One tyrosine near the start of the target gives this site its character. Its aromatic ring is greasy enough to lie against a leucine or phenylalanine, while its hydroxyl can form hydrogen bonds, so it asks a partner for two kinds of chemistry at once. The target is a DinB-like domain-containing protein from Bacteroidota, and the partner is a small helical binder of 90 residues. The structures here are models, and the direction in which each change moves binding is a computed prediction that no experiment has checked.

Target sequence: MQYSIKYIKKTRELFLNLINELSIEQLNKIPEGFNNNIIWNFGHIVVGTQLLAYVRTGVKPDLNVQFREKFQSGSKPESFISQEEINMLKEQLISTISQIEEDEKNHVFANMIPCSTNTYGYEMKTFDEVLTCIQSHESLHYGYARAQKKLLAPNP
Starting binder sequence: SEFDLDEEEQEFLEEIMEDHEDAREAFEIIMEAAEEGDDKLLKSLYLDILELIKIALAAGFDEKDRKEEMEIIFLKIDFIADYLEEKAKQ

This is the structural model for those sequences.
Amino acid sequence: MQYSIKYIKKTRELFLNLINELSIEQLNKIPEGFNNNIIWNFGHIVVGTQLLAYVRTGVKPDLNVQFREKFQSGSKPESFISQEEINMLKEQLISTISQIEEDEKNHVFANMIPCSTNTYGYEMKTFDEVLTCIQSHESLHYGYARAQKKLLAPNP
Amino acid sequence: SEFDLDEEEQEFLEEIMEDHEDAREAFEIIMEAAEEGDDKLLKSLYLDILELIKIALAAGFDEKDRKEEMEIIFLKIDFIADYLEEKAKQ
Repeated sequence: MQYSIKYIKKTRELFLNLINELSIEQLNKIPEGFNNNIIWNFGHIVVGTQLLAYVRTGVKPDLNVQFREKFQSGSKPESFISQEEINMLKEQLISTISQIEEDEKNHVFANMIPCSTNTYGYEMKTFDEVLTCIQSHESLHYGYARAQKKLLAPNP
Repeated sequence: SEFDLDEEEQEFLEEIMEDHEDAREAFEIIMEAAEEGDDKLLKSLYLDILELIKIALAAGFDEKDRKEEMEIIFLKIDFIADYLEEKAKQ
């Protein structure tokens, strides 16, 4: 197993636990000092990882990523995220990393094109580099979500 | 520099690393490798750790929060240590 996938799965487990600890109101609240909320950061890793792994690499450039407009880079919370949407994001958190792992084993990413992100000022040429960036990006957004939780009042 | 923590941030880092000597040693190795070399990916990974430290301090995490709320920082340190080990095999 690629070591990056192990760390991505661990980070996703932590994030899922965080989401499960909080009320829907807490998940949707934008704390002072932030332009987004906990559920946005959660949706952003679910959506953003699919966009980077499949769309930006050119491996599946036409992939329809559900919730893209709500959670892609440059978006912000503009509507309350419903329990149904949260449940769908939780399911996709599990399924999308499992799909990436299966596709990596089947050499789906062997034909990727070099790509970059606004966050990293260099061109990624291998899928190992893409996975490394995914792990770092997801853990950063989990860290933002933990900080947002701290800034909210203790759970009532 | 973008690779530096200010005095308050450095003191916070020292507090969360208390009793975590292996993590402290790994972080120092990562910091030196990121500052001295030209590995842009490593520099970006290191900057992400610094951002997490800065945000945790700004959010008001303290010593009593450190083990539970700081787990992601330790996980990233472990991840980057593994990155460096794998790179050395190439």

That tyrosine is the target's Tyr7. In the starting model, four residues on the binder's fourth helix gather around it: Leu75, Asp78, Phe79 and Asp82. Further along the same helix, Asp65 and Glu69 face the target's positively charged Arg146 and Lys150. The binder's third helix covers the rest of the site, with Leu41 and Leu45 near the target's Thr132, Leu52 against Leu140, and Ile55 against Tyr144.

Would the variant with asparagine in place of Phe61, glutamate in place of Asp65 and lysine in place of Asp82 be a stronger or a weaker candidate for binding the target? In the starting design, Phe61, in the loop before helix 4, lies against the target's Arg146 and Lys150. Asp65 forms a salt bridge with Lys150, and Asp82 touches Tyr3 and hydrogen-bonds to Tyr7. Stronger, by prediction, so all three substitutions are carried forward. Glu65 now pairs with Arg146 and Lys149 and lies along Lys150, Lys82 keeps only Tyr3, and Asn61 touches nothing. Perhaps the longer acidic side chain reaches more of the positive cluster, but the three changes arrive together and the credit can't be divided.

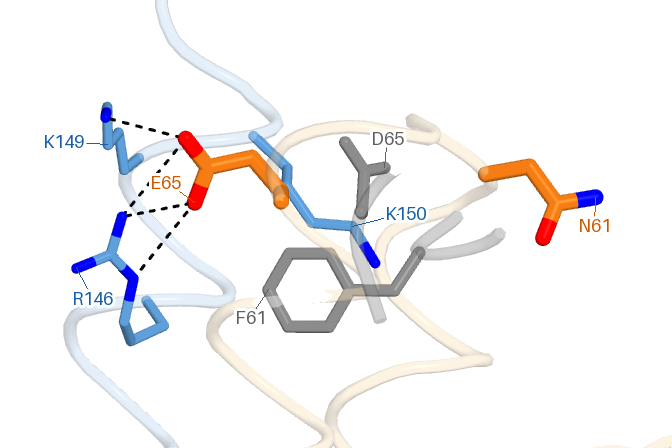
Close-up of glutamate in place of Asp65 and asparagine in place of Phe61, with the target's Arg146, Lys149 and Lys150 in blue, the new side chains in orange and the old ones, from the old binder laid onto the new pose, in gray. Here and below, any dashes link polar atoms that lie close in one sampled model; a bond that most other predictions lack is treated as absent in the text.

True or false: with valine in place of Leu57 and glutamine in place of Lys76, the binder is predicted to bind the target less well than the best design so far. Leu57, on helix 3, makes no contact with the target. Lys76, mid-helix 4, hydrogen-bonds to the target's Ser136. False; it is predicted to bind better, and this becomes the best design so far. Gln76 hydrogen-bonds to both Gln135 and Ser136, while Val57 still touches nothing. A neutral amide plausibly suits these polar neighbors, though a share for Val57 can't be ruled out.

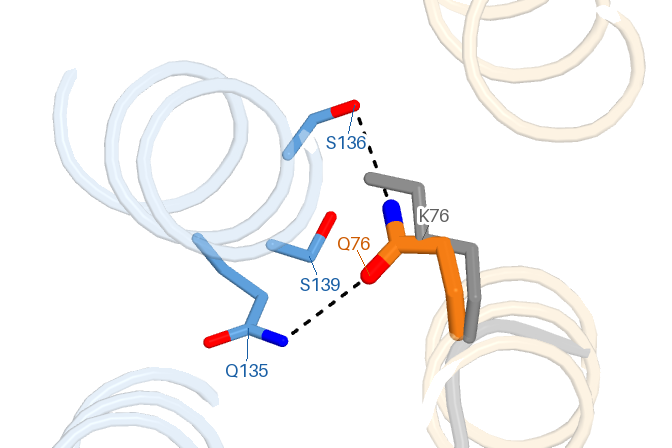
Close-up of glutamine in place of Lys76, with the target's Gln135, Ser136 and Ser139.

Relative to the best design so far, would glutamine in place of Ala23 and lysine in place of Glu28 be expected to raise or lower binding to the target? Both positions are on helix 2, away from the interface. Neither; predicted binding stays about the same, and the design is not carried forward. The new side chains don't reach the target either. Gln76 and Asp78 shift some of their contacts in the model, but with no visible cost. Distance from the target is the likely reason so little changes.

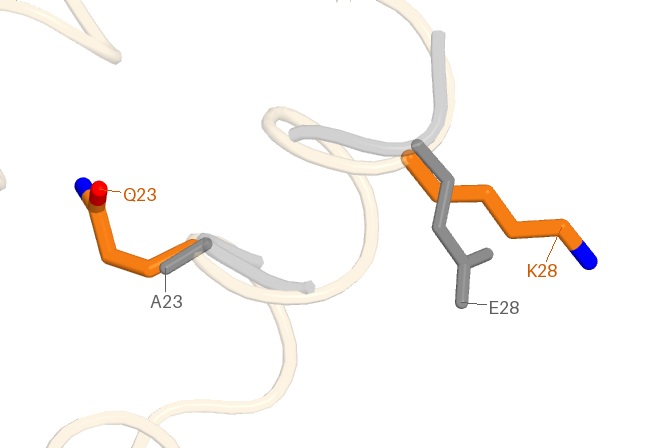
Close-up of glutamine in place of Ala23 and lysine in place of Glu28, with no target residue close enough to be drawn.

Would the variant with valine in place of Glu51, arginine in place of Leu52 and methionine in place of Ile55 be a stronger or a weaker candidate? These are neighbors on helix 3. Glu51 touches the target's Leu140 and hydrogen-bonds to Tyr144, Leu52 rests on Leu140, and Ile55 rests on Tyr144. Weaker by a wide margin, the prediction says, and the best design so far stands. The model no longer places the binder reliably, so no new contacts can be read. One inference is that a charged arginine is a poor replacement for a leucine that sat against another leucine, but the three substitutions are not separated.

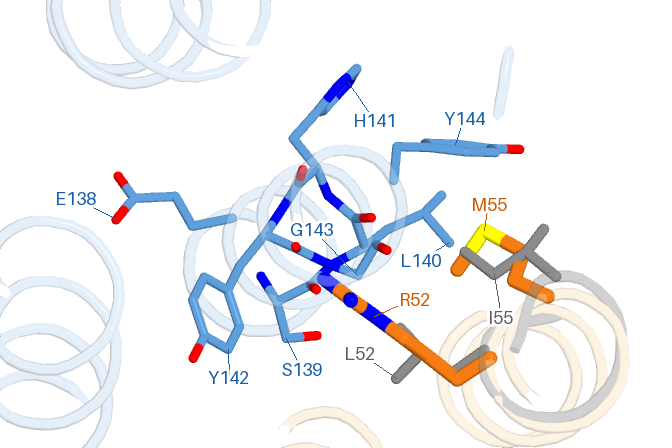
Close-up of arginine in place of Leu52 and methionine in place of Ile55, the variant laid onto the earlier design's pose, with target residues from Glu138 to Tyr144, including Leu140.

True or false: with aspartate in place of Glu65, methionine in place of Gln76 and asparagine in place of Asp78, the binder is predicted to bind less well than the best design so far. All three sit on helix 4. Glu65 pairs with the target's Arg146 and Lys149, Gln76 hydrogen-bonds to Gln135 and Ser136, and Asp78 both touches and hydrogen-bonds to Tyr7. True, and the predicted loss is large, so none is kept. Asp65 retains both salt bridges and Asn78 its hydrogen bond, but Met76 only lies against Ser136 and Ser139. The lost hydrogen bonds at position 76 are a likely part of the cost, not a proven one.

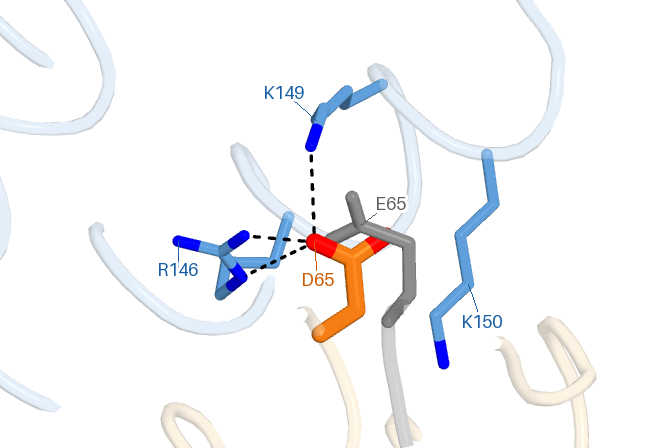
Close-up of aspartate in place of Glu65, with the target's Arg146, Lys149 and Lys150.

Would glycine in place of Asp19 and isoleucine in place of Leu75 be expected to raise or lower binding? Asp19, on helix 1, is clear of the target. Leu75, on helix 4, lies against the target's Tyr7 and Lys10. Neither; the round is predicted to come out about level, and the best design so far is unchanged. Ile75 keeps Lys10 but gives up Tyr7. Since leucine and isoleucine are similar in size and greasiness, the swap is probably a mild one.

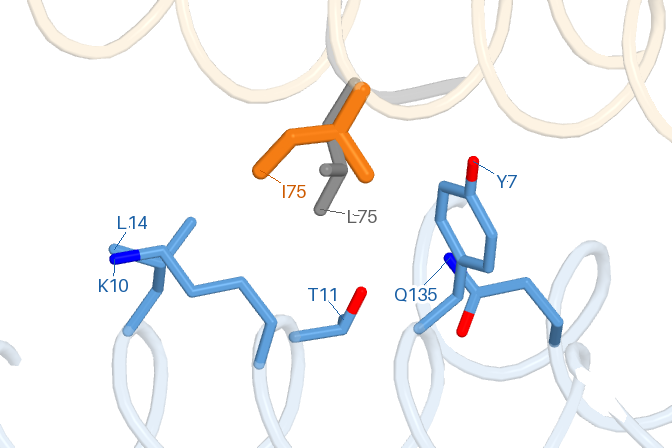
Close-up of isoleucine in place of Leu75, with the target's Tyr7, Lys10, Thr11, Leu14 and Gln135.

Would the variant with phenylalanine in place of Met17 and isoleucine in place of Ser44 be a stronger or a weaker candidate? Met17, on helix 1, makes no contact. Ser44, on helix 3, touches the target's Tyr120. Neither; it is predicted to be about equivalent, and it is set aside. Ile44 now reaches Tyr122 as well as Tyr120, and Phe17 still touches nothing. The contacts don't explain why a larger greasy side chain beside two tyrosines brings no predicted gain.

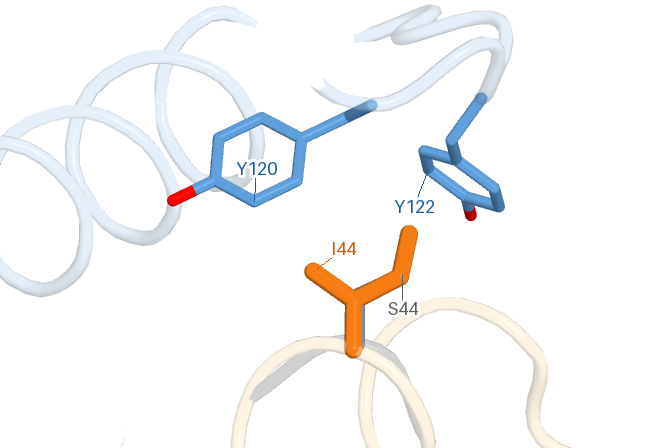
Close-up of isoleucine in place of Ser44, with the target's Tyr120 and Tyr122.

True or false: with phenylalanine in place of Leu52, lysine in place of Gln76 and isoleucine in place of Lys82, the binder is predicted to bind less well than the best design so far. Leu52 rests on the target's Leu140, Gln76 hydrogen-bonds to Gln135 and Ser136, and Lys82 touches Tyr3. True, and by a wide margin in the prediction, so the best design so far remains. Phe52 meets Gly143 instead of Leu140, Lys76 only grazes Ser136, Ser139 and Leu140, and Ile82 still touches Tyr3. Phenylalanine may simply be too big for the place leucine occupied, but the round can't isolate it.

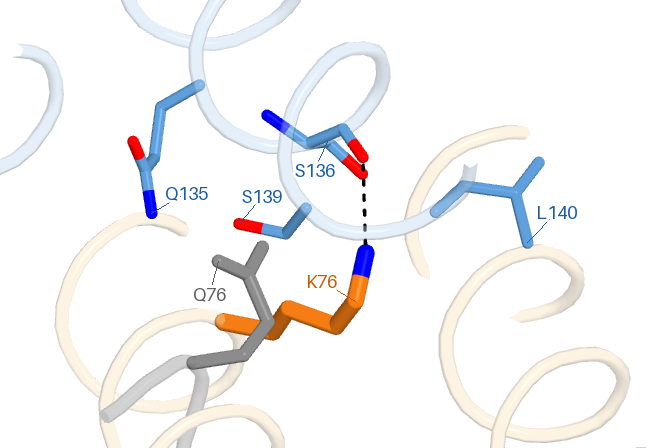
Close-up of lysine in place of Gln76, with the target's Gln135, Ser136, Ser139 and Leu140.

Relative to the best design so far, would lysine in place of Glu51, leucine in place of Asn61 and tyrosine in place of Phe79 be expected to raise or lower binding? Glu51 touches the target's Leu140 and hydrogen-bonds to Tyr144, and Asn61 touches nothing. Phe79 sits among Tyr3, Ser4, Tyr7, Thr132 and Gln135. Lower it, according to the prediction, so the changes are dropped. Tyr79 keeps all five neighbors and adds hydrogen bonds to Ser4 and Thr132. Lys51, however, loses its bond to Tyr144, and the backbones of Ala56 and Gly60 lose theirs to Lys150. Perhaps the new hydrogen bonds don't make up for the lost ones.

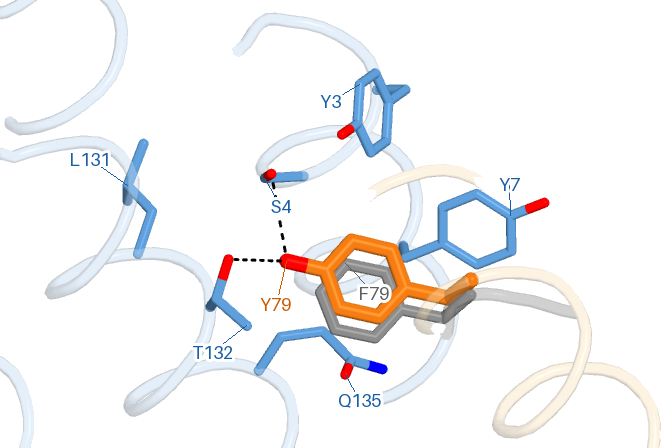
Close-up of tyrosine in place of Phe79, with the target's Tyr3, Ser4, Tyr7, Leu131, Thr132 and Gln135.

Would the variant with alanine in place of Leu41, asparagine in place of Glu68 and lysine in place of Glu71 be a stronger or a weaker candidate? Leu41, on helix 3, covers the target's Tyr122, Glu129 and Thr132. On helix 4, Glu68 forms a salt bridge with Arg146 and Glu71 lies against Leu14. Far weaker, by prediction, and the best design so far holds its place. Ala41 keeps only Tyr122, while Asn68 and Lys71 make faint contact with Arg146 and Tyr7. Alanine is much smaller than leucine, so lost greasy contact is a reasonable suspect, though the other two changes may contribute.

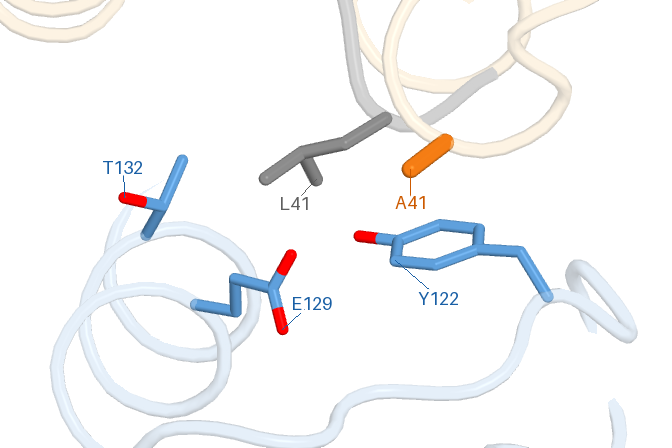
Close-up of alanine in place of Leu41, with the target's Tyr122, Glu129 and Thr132.

True or false: with glutamate in place of Ala56 and glutamine in place of Glu65, the binder is predicted to bind less well than the best design so far. Ala56 offers a backbone hydrogen bond to the target's Lys150, and Glu65 pairs with Arg146 and Lys149. True; predicted binding falls, and neither change is kept. Glu56 keeps the backbone bond and adds a salt bridge to Lys150, while Gln65 manages a hydrogen bond to Arg146 and contact with Lys150. A neutral glutamine can't form a salt bridge, which probably matters here, even with a new acid nearby.

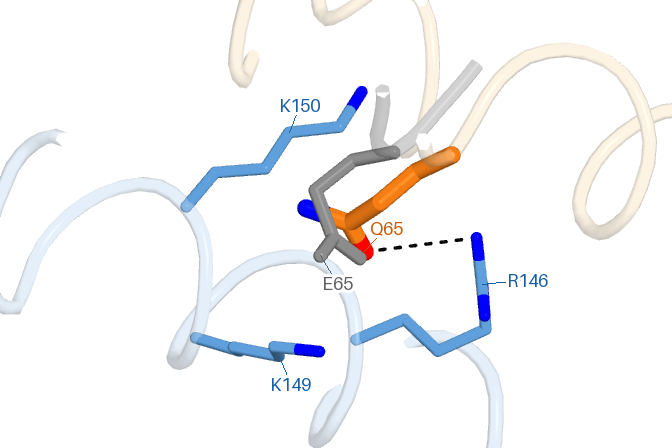
Close-up of glutamine in place of Glu65, with the target's Arg146, Lys149 and Lys150.

Would methionine in place of Ile55 and leucine in place of Phe79 be expected to raise or lower binding? Ile55 rests on the target's Tyr144, and Phe79 sits among Tyr3, Ser4, Tyr7, Thr132 and Gln135. Lower it, the prediction says, so the best design so far carries on. Met55 actually gains Leu140 and Gly143, and Leu79 still meets all five of its neighbors. Leucine has no aromatic ring to fill that space, which may explain the drop, but the list of contacts alone would not have revealed it.

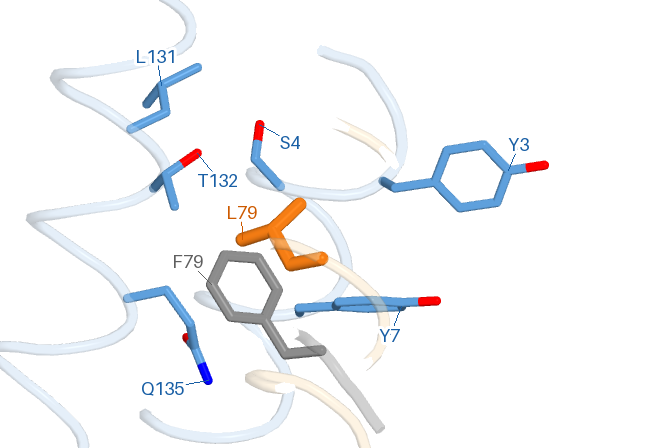
Close-up of leucine in place of Phe79, with the target's Tyr3, Ser4, Tyr7, Leu131, Thr132 and Gln135.

Would the variant with phenylalanine in place of Leu45 and lysine in place of Glu51 be a stronger or a weaker candidate? Leu45, on helix 3, touches the target's Thr132, and Glu51 touches Leu140 and hydrogen-bonds to Tyr144. Neither; it is predicted to be about equal, and it isn't adopted. Phe45 spreads over Tyr120, Thr132, Cys133 and Ser136, and this time Lys51 keeps both of its contacts. Lysine can hydrogen-bond as glutamate does, so the sign of the charge at 51 may matter little, unless Phe45 is hiding a cost.

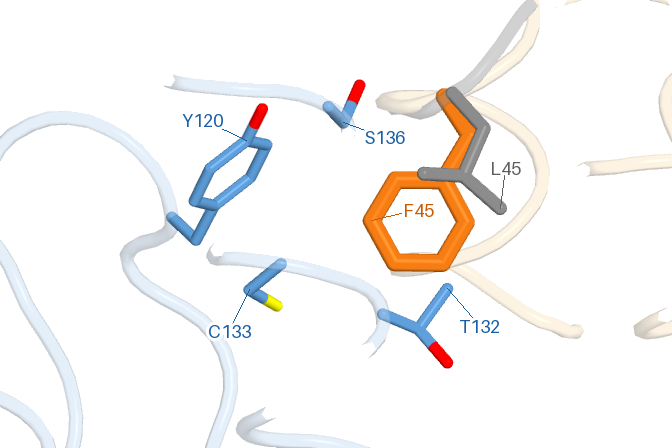
Close-up of phenylalanine in place of Leu45, with the target's Tyr120, Thr132, Cys133 and Ser136.

True or false: with glutamine in place of Ile55 and serine in place of Phe79, the binder is predicted to bind less well than the best design so far. Ile55 lies against the target's Tyr144, and Phe79 against Tyr3, Ser4, Tyr7, Thr132 and Gln135. True, with a large predicted loss, and both are discarded. Gln55 still touches Tyr144. Ser79 hydrogen-bonds to Ser4 and Gln135 but otherwise rests only on Tyr7. A small polar side chain likely can't replace the greasy bulk of phenylalanine.

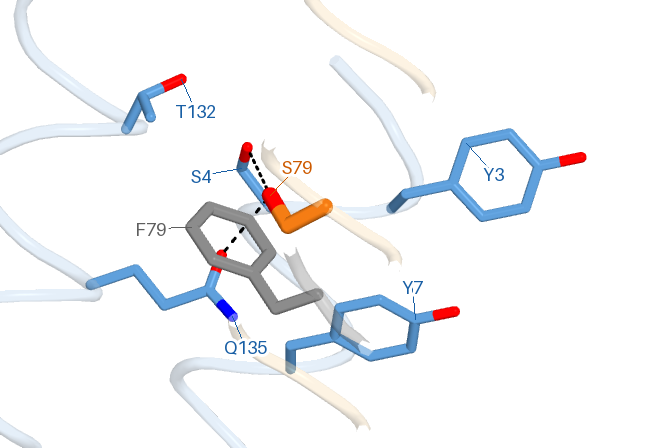
Close-up of serine in place of Phe79, with the target's Tyr3, Ser4, Tyr7, Thr132 and Gln135.

Relative to the best design so far, would leucine in place of Ile55 and glycine in place of Gln76 be expected to raise or lower binding? Ile55 touches the target's Tyr144, and Gln76 hydrogen-bonds to Gln135 and Ser136. Lower it, and by a lot, in the prediction; the best design so far stays put. Leu55 holds Tyr144 and adds Gly143, whereas Gly76 merely brushes Gln135. Glycine has no side chain with which to hydrogen-bond, making it the likelier culprit, though the pair is untested apart.

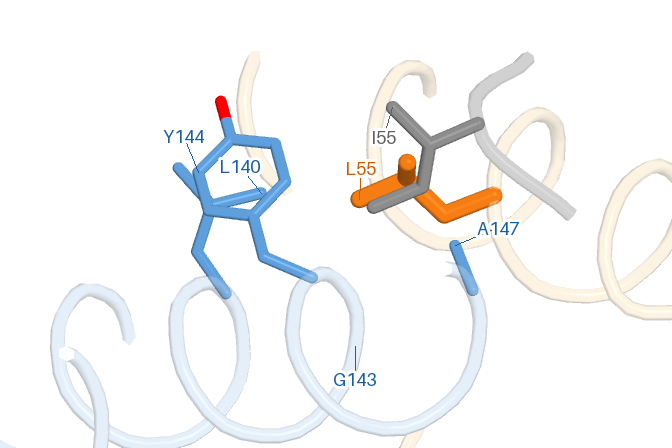
Close-up of leucine in place of Ile55, with the target's Leu140, Gly143, Tyr144 and Ala147.

Would the variant with leucine in place of Lys40 and leucine in place of Glu68 be a stronger or a weaker candidate? Lys40, at the start of helix 3, lies against the target's Tyr122, and Glu68 forms a salt bridge with Arg146. Neither; the two designs are predicted to be about equivalent, and the older one is retained. Leu40 still covers Tyr122, and Leu68 still touches Arg146 without the salt bridge. Greasy contact may offset the lost charge pairing, at 68 itself or through Leu40.

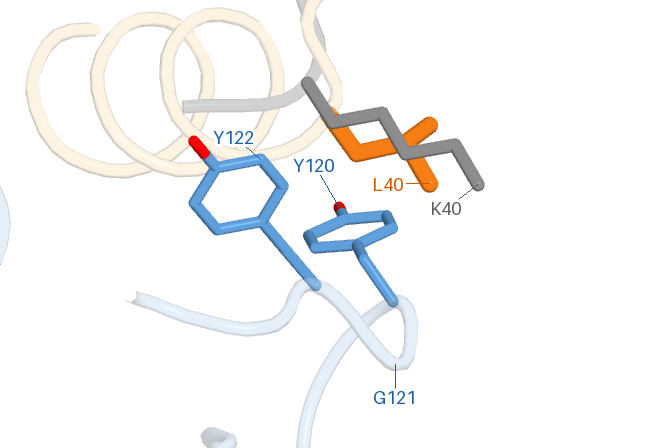
Close-up of leucine in place of Lys40, with the target's Tyr120, Gly121 and Tyr122.

True or false: with glutamate in place of Gly60 and glutamine in place of Glu65, the binder is predicted to bind less well than the best design so far. Gly60, in the loop, gives a backbone hydrogen bond to the target's Lys150, and Glu65 pairs with Arg146 and Lys149. True; it is predicted to be weaker, and the changes go no further. Glu60 only skims Lys150, and Gln65 is left with contact to Lys150 alone. Losing the negative charge at 65 again fits the result, although the loop change could share the blame.

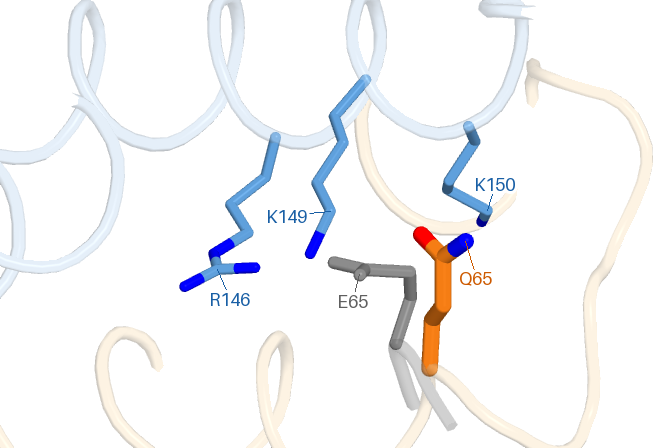
Close-up of glutamine in place of Glu65, with the target's Arg146, Lys149 and Lys150.

Would threonine in place of Leu52 and glutamine in place of Glu86 be expected to raise or lower binding? Leu52 rests on the target's Leu140, and Glu86, near the end of helix 4, touches Tyr3. Lower it, with a large predicted drop, so the best design so far is untouched. Thr52 has only slight contact with Ser139 and Leu140, and Gln86 slight contact with Met1, Tyr3 and Asp128. Threonine is smaller and more polar than leucine, a plausible reason for the loss, but Gln86 can't be excluded.

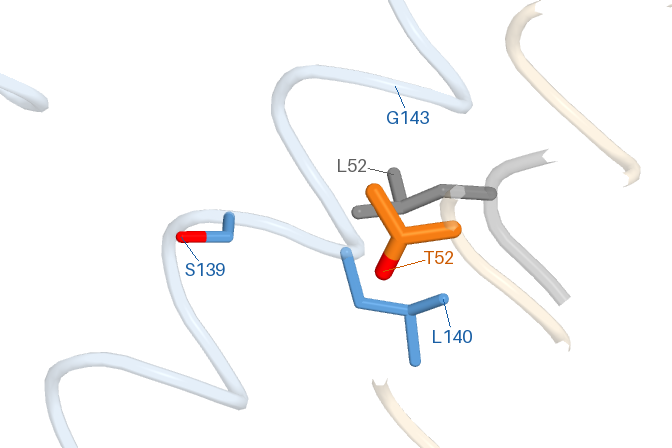
Close-up of threonine in place of Leu52, with the target's Ser139, Leu140 and Gly143.

Which design ends up as the overall best? It is the one from the second round, carrying Asn61, Glu65, Lys82, Val57 and Gln76, and it is predicted to be far better than the start.

Final binder sequence: SEFDLDEEEQEFLEEIMEDHEDAREAFEIIMEAAEEGDDKLLKSLYLDILELIKIAVAAGNDEKERKEEMEIIFLQIDFIAKYLEEKAKQ

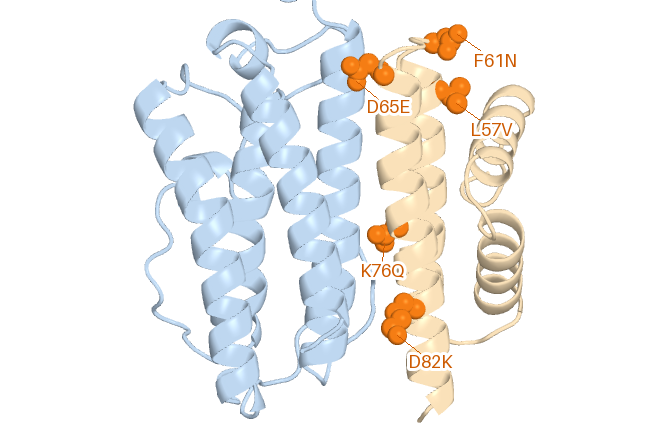
The whole final complex, with the target in pale blue, the binder in pale orange and the side chains that differ from the start as orange spheres.

What, then, does this target want from a binder? The predictions favor a greasy core flanked by matched polar and charged contacts. At 79, among Tyr3, Tyr7 and Thr132, they favor phenylalanine: tyrosine, leucine and serine all appear in weaker variants, serine in a much weaker one. At 52, against Leu140, they favor leucine, since arginine, phenylalanine and threonine each come with a large loss. Leucine at 41 also looks valuable, on the evidence of one alanine variant. At 76, facing Gln135 and Ser136, glutamine looks best, with lysine, methionine and glycine all in much weaker company. At 65, beside Arg146 and Lys149, a glutamate is favored, and a neutral glutamine is best avoided.

Other positions look more forgiving: 40, 44, 45, 68 and 75 each accept a greasy replacement at no predicted cost, and 51 may accept lysine. Positions 55, 78 and 82 remain unsettled, because they changed only alongside others. Nearly every substitution here had company, so these are leanings to test one at a time.